The target is a DUF3127 domain-containing protein from Chryseobacterium sp.

Target sequence: MEIYGTIIRRTEVEQKTENFRVQKFILDASYRDNTSGQMYENTLEFQVSGNSIEKLAAISDNSRVKVFFSPQGKEVEKKDGSGKFIAQNLNAWKFELLIQNQNGTQQSTGNNQSTTGSVYQK

Starting minibinder: SPAAARYLRSLLGMERQYGPPLDRALEALRRGDQEAFLAELARAADELGKEDVDAWFEVRSAIDFFRGDASEDPGFLEDLRRLYREYLRRRQ

A model of the two together, with the target as the first chain:
């Protein structure tokens, strides 16, 4: 799956085990309805691990990107037997850095299809 | 290929940590059977995920990373297979 947005912040890399590292980043995927001009806020948390940590490290905060990702979800039984919950991640595995005039769907900082960055980090 | 070497290091780390559930996937990799490799990774994730949801995410994410790297390099599977067979020979 693919989504456009601005990387507005990221966590430190967390070493979960000797061989497993994870990092999260926040994508501002807010978009404007071309007909009404209404802005629709859309802030998503993504996860990277493995080689994708190095791919993300090559991209600075406030960069506009196309993110390639897979939604991952697993229904998990609670250990005490009190019910279930859904554990889920948006697993990012590829990035394309967007630049001005890259193609007809690319955007400047103006009124193209791209989501401009808004501040979602607090 | 640096990407194949990093991916192999991750696979071998998972095998050290999680043990036998990954062995069928590694055997499929040794054979160069991509479809079996990905299917056995999914099976291993489901087996591990019965008790460890983080293991499930780790192993399932390895499927995505393989697809990503293979999409960027048509020779990725063969490079990965060659490196793994080389690793096995060094351990004899």
């Amino acid at each position: 799956m693919e989504i456009y947005g601005t990387i507005i912040r990221r966590t430190e890399v967390e070493q979960k085990t000797e061989n497993f590292r994870v990092q999260k980043f926040i994508l501002d995927a807010s978009y404007r309805d071309n007909t009404s001009g209404q802005m629709y806020e859309n802030t998503l948390e993504f996860q990277v691990s493995g080689n994708s940590i190095e791919k993300l490290a090559a991209i600075s905060d406030n960069s506009r990107v196309k993110v390639f990702f897979s939604p991952q979800g697993k229904e998990v039984e609670k250990k005490d037997g009190s019910g279930k919950f859904i554990a889920q991640n948006l697993n990012a595995w590829k990035f394309e850095l967007l630049i001005q005039n890259q193609n007809g769907t690319q955007q400047s900082t103006g009124n193209n299809q791209s989501t401009t960055g808004s501040v979602y980090q607090k | 290929s640096p990407a194949a070497a990093r991916y192999l290091r991750s696979l071998l780390g998972m095998e050290r940590q999680y043990g036998p559930p990954l062995d069928r996937a590694l055997e499929a990799l040794r054979r160069g059977d991509q479809e079996a490799f990905l299917a056995e990774l999914a099976r291993a994730a489901d087996e591990l995920g019965k008790e460890d949801v983080d293991a499930w995410f780790e192993v399932r994410s390895a499927i995505d990373f393989f697809r990503g790297d293979a999409s960027e390099d048509p020779g990725f599977l063969e490079d990965l297979r060659r490196l793994y067979r080389e690793y096995l020979r060094r351990r004899q």

Nothing here has been tested at the bench: every structure and every effect on binding is a computed prediction.

Is binding to the target predicted to get worse or better with the binder swap Asp64Leu?

Prediction: Much worse, most likely. In the starting design, our first incumbent, Asp64 on helix 4 hydrogen-bonds to the target's Ser70, Gln72 and Asn91 and rests against its Trp93. With leucine, the binder has no reliable placement on the target. A bulky, greasy side chain probably fits poorly among these polar groups.

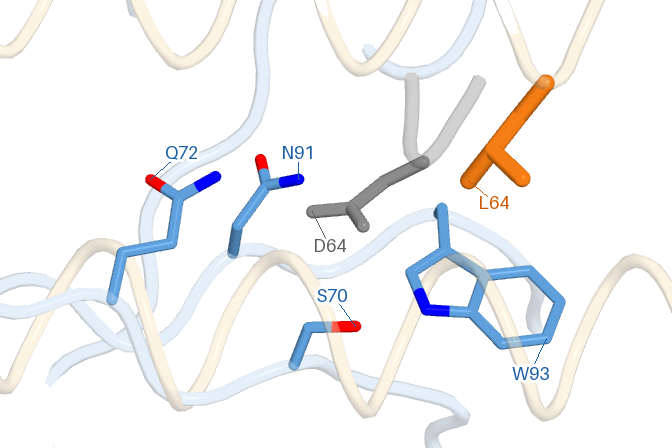
Asp64Leu laid onto the earlier pose by target Ser70, Gln72, Asn91 and Trp93, with the old side chain gray, the new one orange and the target's residues blue. Throughout, dashed lines are the polar contacts of just the one model drawn; the text counts only contacts that most of the models share.

Is a candidate with Met14Gln and Asp64Ser predicted to improve on the incumbent?

Prediction: No, it is roughly equal, and the incumbent stays. Position 14 on helix 1 makes no lasting target contact with either residue. Ser64 only grazes the target's Ser70, Asn91 and Trp93. Aspartate's hydrogen bonds therefore seem dispensable, provided the replacement is small and polar.

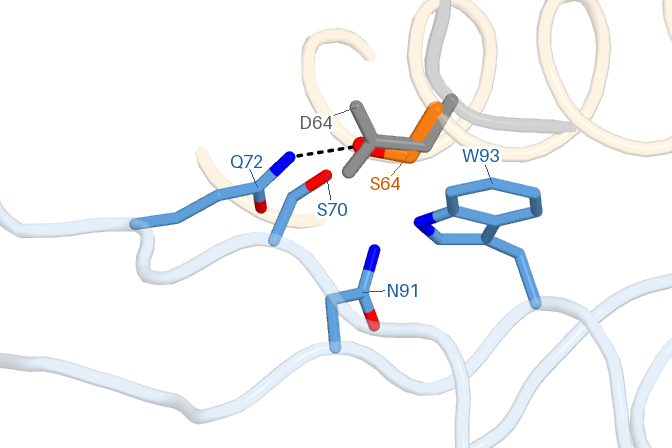
Asp64Ser with target Ser70, Gln72, Asn91 and Trp93.

Should the binder hold the target better with Glu58Met and Glu72Asp?

Prediction: Yes, better, and both swaps enter the incumbent. On helix 4, Glu58 lay against the target's Phe20, while Met58 reaches its Asn19 as well. A flexible, nonpolar chain plausibly suits that aromatic ring better than a charge does. Asp72 keeps the salt bridge to target Lys55 but gives up packing on Lys94. Elsewhere, binder Asp69 settles against target Asn51, and binder Gln17 loses its hydrogen bond to target Thr17. This candidate alone cannot divide the credit.

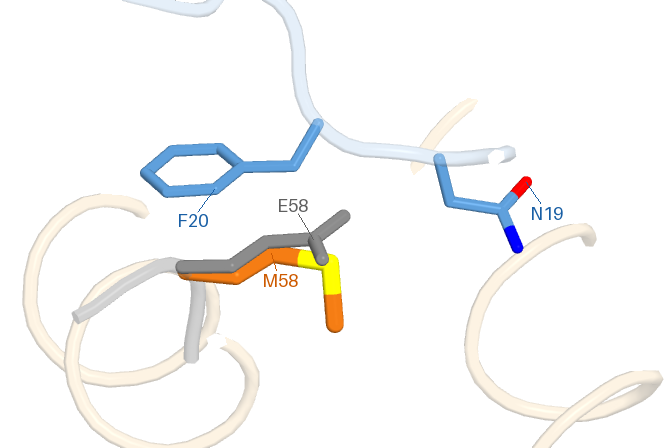
Glu58Met with target Asn19 and Phe20.

Does a candidate with Ala3Ser and Asp79Glu lose or gain predicted affinity?

Prediction: It gains affinity, and both swaps carry forward. Ala3, early in helix 1, has a backbone hydrogen bond to the target's Asn51. Serine keeps it and adds one through its hydroxyl. Position 79 on helix 5 has no stable target contact before or after. Binder Asp72 now leans on target Lys94, while a few other helix 4 contacts fade. The hydroxyl may contribute, but neither swap is tested alone.

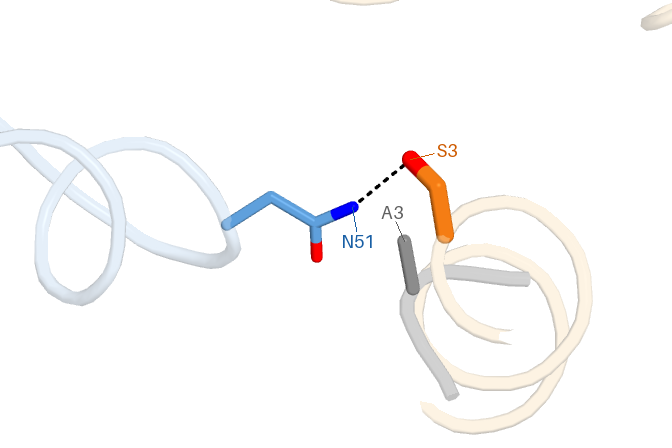
Ala3Ser with target Asn51.

Are Tyr18Trp and Gly68Glu together likely to hurt the interaction?

Prediction: Yes, they likely hurt it badly, and the incumbent stands. Tyr18 on helix 1 has no regular contact with the target, while Gly68 on helix 4 just brushes target Trp93. The candidate finds no dependable binding position. Glutamate may crowd a spot where glycine has no side chain, or tryptophan may disturb the binder's own packing.

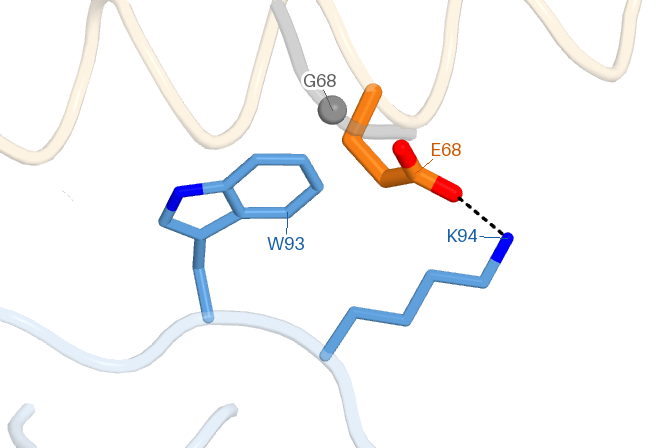
Gly68Glu with target Trp93 and Lys94.

Would you expect binding to get worse or better with Gln17Arg and Phe57Arg?

Prediction: Far worse, most likely, so neither is kept. Gln17 on helix 1 hydrogen-bonds to the target's Asn19. Phe57 on helix 4 spreads across its Phe20, Gln72, Ala87, Gln88 and Asn89. With the arginines, the complex has no trustworthy arrangement. Replacing that broadly packed ring with a charge is the natural suspect, though Arg17 may share the blame.

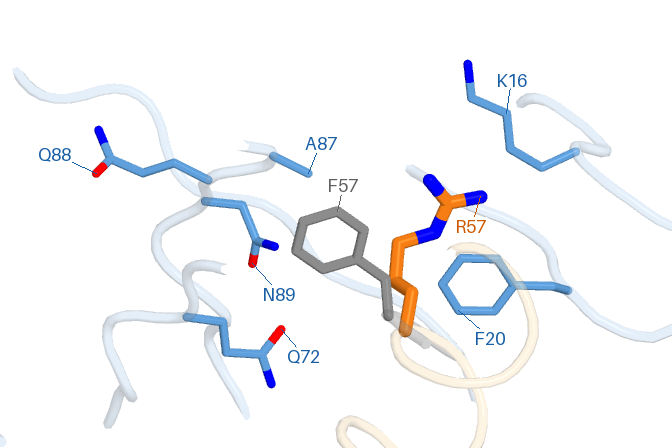
Phe57Arg with target Lys16, Phe20, Gln72, Ala87, Gln88 and Asn89.

Is Tyr18Gln alone predicted to be an improvement on the incumbent?

Prediction: No, it is a large step backward and is dropped. Neither residue makes steady contact with the target, so direct contacts do not explain this. Yet binder Ser3 loses its backbone bond to target Asn51, and binder Arg6 and Asp72 stop packing on target Glu54 and Lys94, respectively. Tyrosine may support the binder's shape, which would also fit the result with tryptophan.

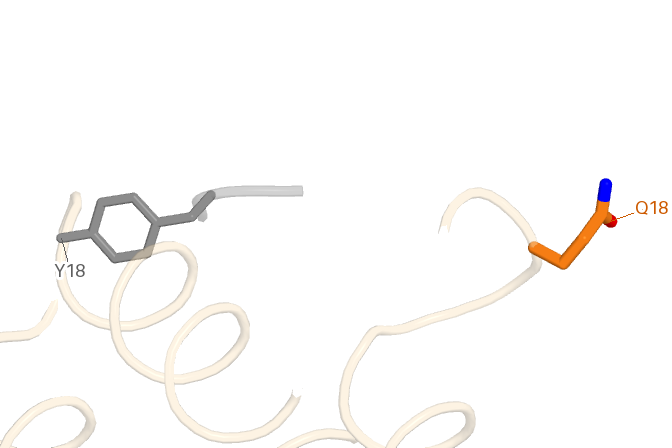
Tyr18Gln, with the old binder laid onto the new pose and no target residue near enough to draw.

Is the binder expected to bind better with Met58Glu?

Prediction: No, worse, so methionine stays. The restored glutamate still touches the target's Phe20 but not its Asn19. Binder Gln17 also loses its hydrogen bond to Asn19, and binder Phe57 comes away from Phe20. This reversal isolates position 58 and suggests that methionine contributed to the earlier gain, perhaps by steadying its neighbours around this patch.

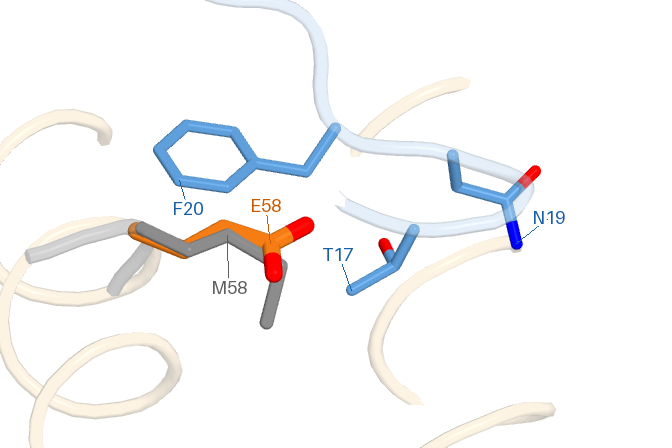
Met58Glu with target Thr17, Asn19 and Phe20.

Do Asp54Arg and Phe57Glu lower or raise the predicted affinity?

Prediction: They lower it sharply, and both are discarded. Asp54 on helix 4 lightly touches the target's Lys16, Thr17 and Phe20, whereas arginine puts a positive charge close to the positive Lys16. Glu57 keeps contact with target Phe20 and hydrogen-bonds to Gln47 and Asn89, but loses the rest of phenylalanine's packing. Repulsion and lost packing could each outweigh the new bonds.

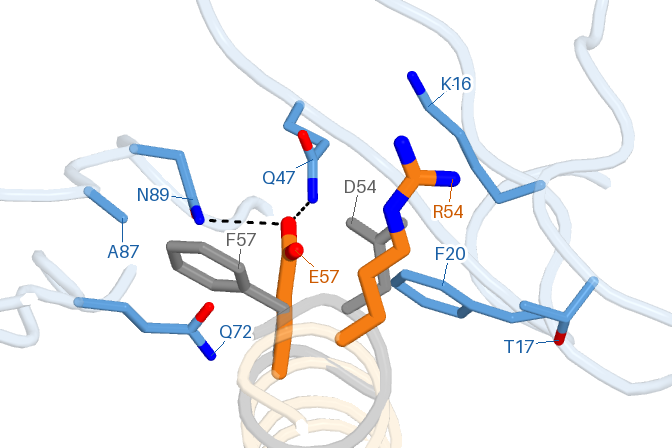
Phe57Glu and Asp54Arg with target Lys16, Thr17, Phe20, Gln47, Gln72, Ala87 and Asn89.

Is Asp64Leu likely to hurt the interaction when made in the present incumbent?

Prediction: Yes, severely, and aspartate remains. Here Asp64 hydrogen-bonds to the target's Gln72 and Asn91 and lies against Trp93. Leucine again leaves the binder without a credible docked position. Since serine was tolerated, the trouble is probably leucine's nonpolar bulk more than the missing charge.

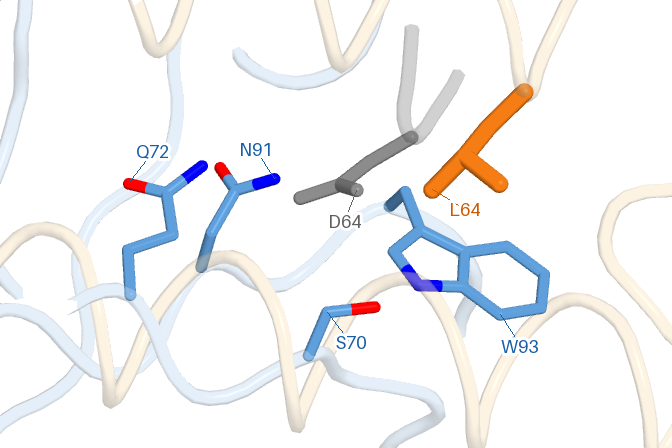
Asp64Leu laid onto the earlier pose, with target Ser70, Gln72, Asn91 and Trp93.

Does modelled binding get worse or better with Arg60Pro?

Prediction: Much worse, most likely, and the swap is rejected. Arg60 only skims the target's Gln72, yet with proline no convincing complex emerges. The likely cause is the backbone. Proline cannot donate the hydrogen bond a helix needs, and position 60 lies in the middle of helix 4, which carries most of the interface.

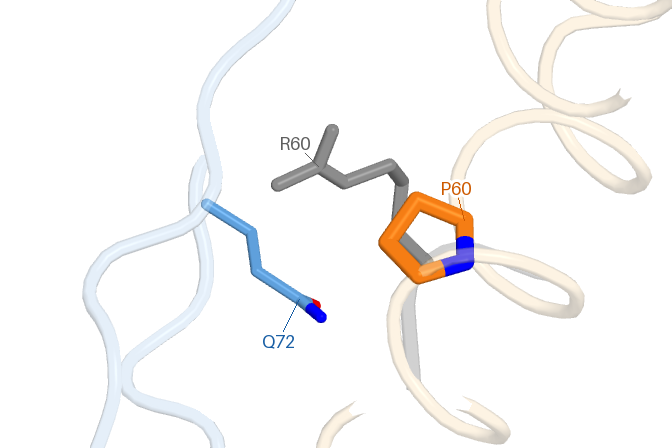
Arg60Pro with target Gln72.

Would you expect Phe65Asn to improve on the incumbent?

Prediction: Yes, it is a large improvement and becomes the incumbent. Phe65 on helix 4 lay against the target's Asn51 and Lys55. Asparagine instead hydrogen-bonds to the backbone and side chain of target Ser49, and to Ser52. Its small amide can both donate and accept hydrogen bonds, which probably suits this polar site better than a ring. Binder Asp54 also gains packing on target Lys16 and Thr17, and Asp69 on Asn51, while binder Arg6 and Asp72 shed some.

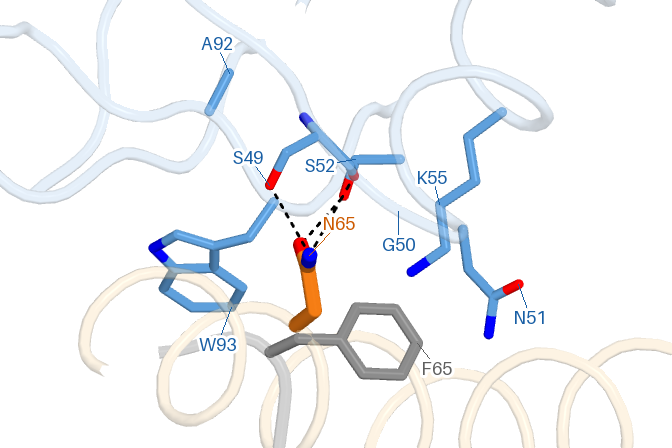
Phe65Asn with target Ser49, Gly50, Asn51, Ser52, Lys55, Ala92 and Trp93.

Should the binder bind better with Arg6Asn and Gln17Glu?

Prediction: No, about the same, so neither is adopted. On helix 1, Asn6 preserves arginine's hydrogen bond to the target's Asn51 and also packs against it. Glu17 preserves the bond to target Asn19 but brings a negative charge near target Glu18. Binder Arg67 picks up contact with target Trp93. With the hydrogen bonds intact, small gains and costs may cancel.

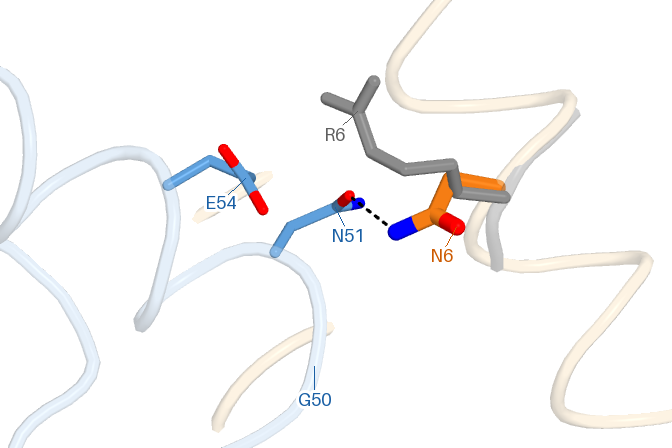
Arg6Asn with target Gly50, Asn51 and Glu54.

Does the Ser3Val candidate lose or gain predicted affinity?

Prediction: Neither gain nor loss, and serine stays. In this incumbent, Ser3 holds the target's Asn51 only through its backbone, and valine does the same. The hydroxyl thus seems unnecessary here, a reason not to lean on it in explaining the earlier gain.

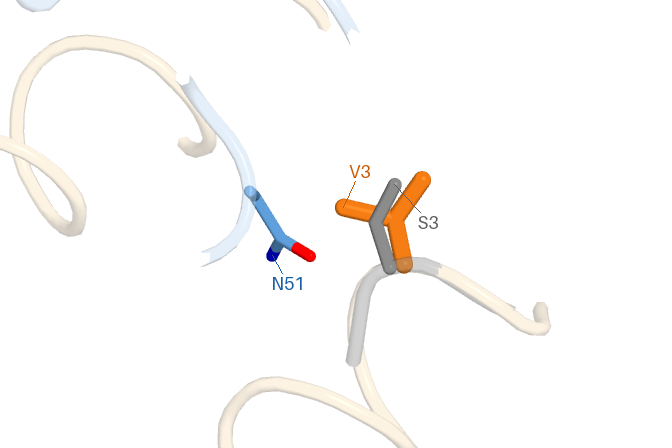
Ser3Val with target Asn51.

Are Arg6Lys and Ser71Arg likely to hurt the interaction?

Prediction: Yes, they likely hurt it, and the incumbent holds. Lys6 trades the hydrogen bond to the target's Asn51 for a salt bridge with its Glu54. Ser71 on helix 4 hydrogen-bonded to target Lys94, whereas arginine makes only glancing contact with target Phe68, Trp93 and Lys94. Binder Asp69 also stops packing on Asn51. The new salt bridge apparently cannot repay these losses, though the swaps cannot be judged separately.

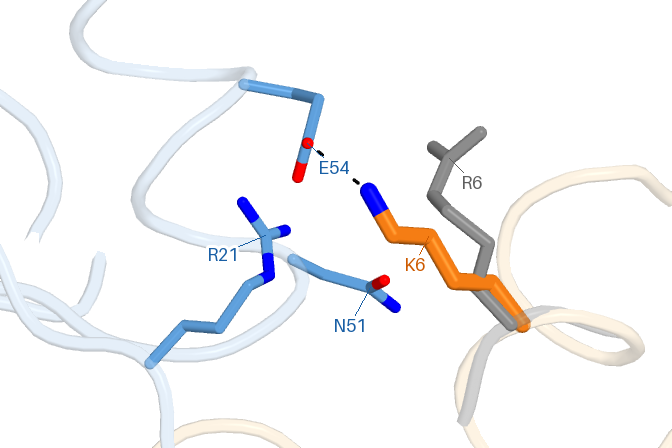
Arg6Lys with target Arg21, Asn51 and Glu54.

Is binding expected to get worse or better with Trp56His and Arg60Tyr?

Prediction: Most likely neither, and the incumbent is unchanged. Trp56 on helix 4 covers the target's Gln72, Gly73 and Lys74, while the smaller histidine reaches only Lys74. Binder Phe57 shifts from target Gln88 and Asn89 to Gly73 and Lys74, perhaps compensating, and binder Arg67 meets target Trp93. Tyr60 hardly touches Gln72, just like arginine, supporting the idea that proline's problem was the helix backbone.

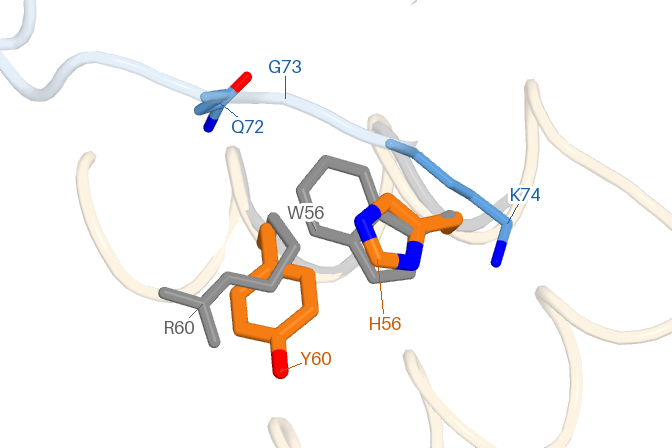
Trp56His and Arg60Tyr with target Gln72, Gly73 and Lys74.

Is Gly49Ser predicted to be an improvement on the incumbent?

Prediction: No, it is roughly equal and is not kept. Binder position 49 on helix 3 only just reaches the target's Lys74, as glycine or serine. Binder Arg67 gains contact with target Trp93, to no evident benefit. A small side chain at this edge seems to matter little.

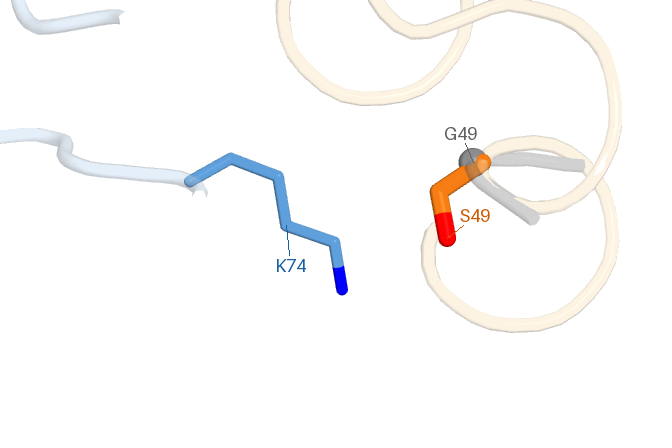
Gly49Ser with target Lys74.

The best design overall is the incumbent established by Phe65Asn, which also carries Ala3Ser, Glu58Met, Glu72Asp and Asp79Glu. It is predicted to bind far better than the starting design, with a confidently modelled interface.

Final sequence: SPSAARYLRSLLGMERQYGPPLDRALEALRRGDQEAFLAELARAADELGKEDVDAWFMVRSAIDNFRGDASDDPGFLEELRRLYREYLRRRQ

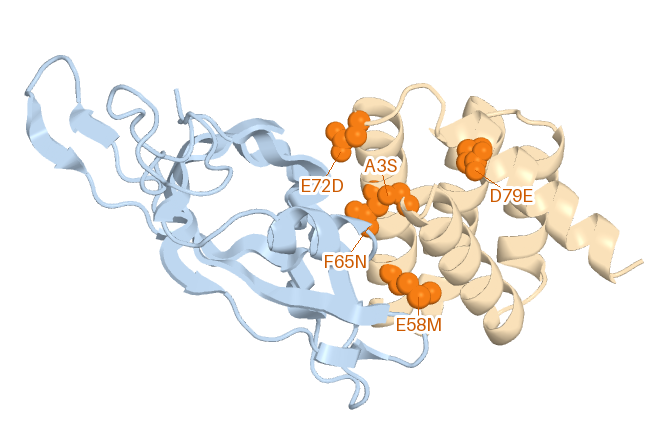
The whole final complex, with the target pale blue, the binder pale orange and side chains that differ from the start as orange spheres.

The predictions favor an unbroken helix 4, nonpolar around the target's Phe20 and polar farther along. They favor keeping aromatic Phe57 on the target's strands, with methionine rather than glutamate beside it at 58. Binder position 64 suits a small polar residue facing target Ser70, Gln72 and Asn91. Asparagine at 65, bonding to target Ser49 and Ser52, gives the clearest single gain. Binder Asp69, Ser71 and Asp72 supply acidic and hydrogen-bonding partners for target Lys55 and Lys94. Helix 1 adds hydrogen bonds to target Asn51 and Asn19, with some freedom at positions 3, 6 and 17.

The predictions argue against leucine at 64, proline at 60 and replacing Tyr18, even though it makes no steady target contact. On the less certain evidence of paired swaps, they also discourage a charge at 57, glutamate at 68, and arginine at 54 or 71, next to the target's lysines.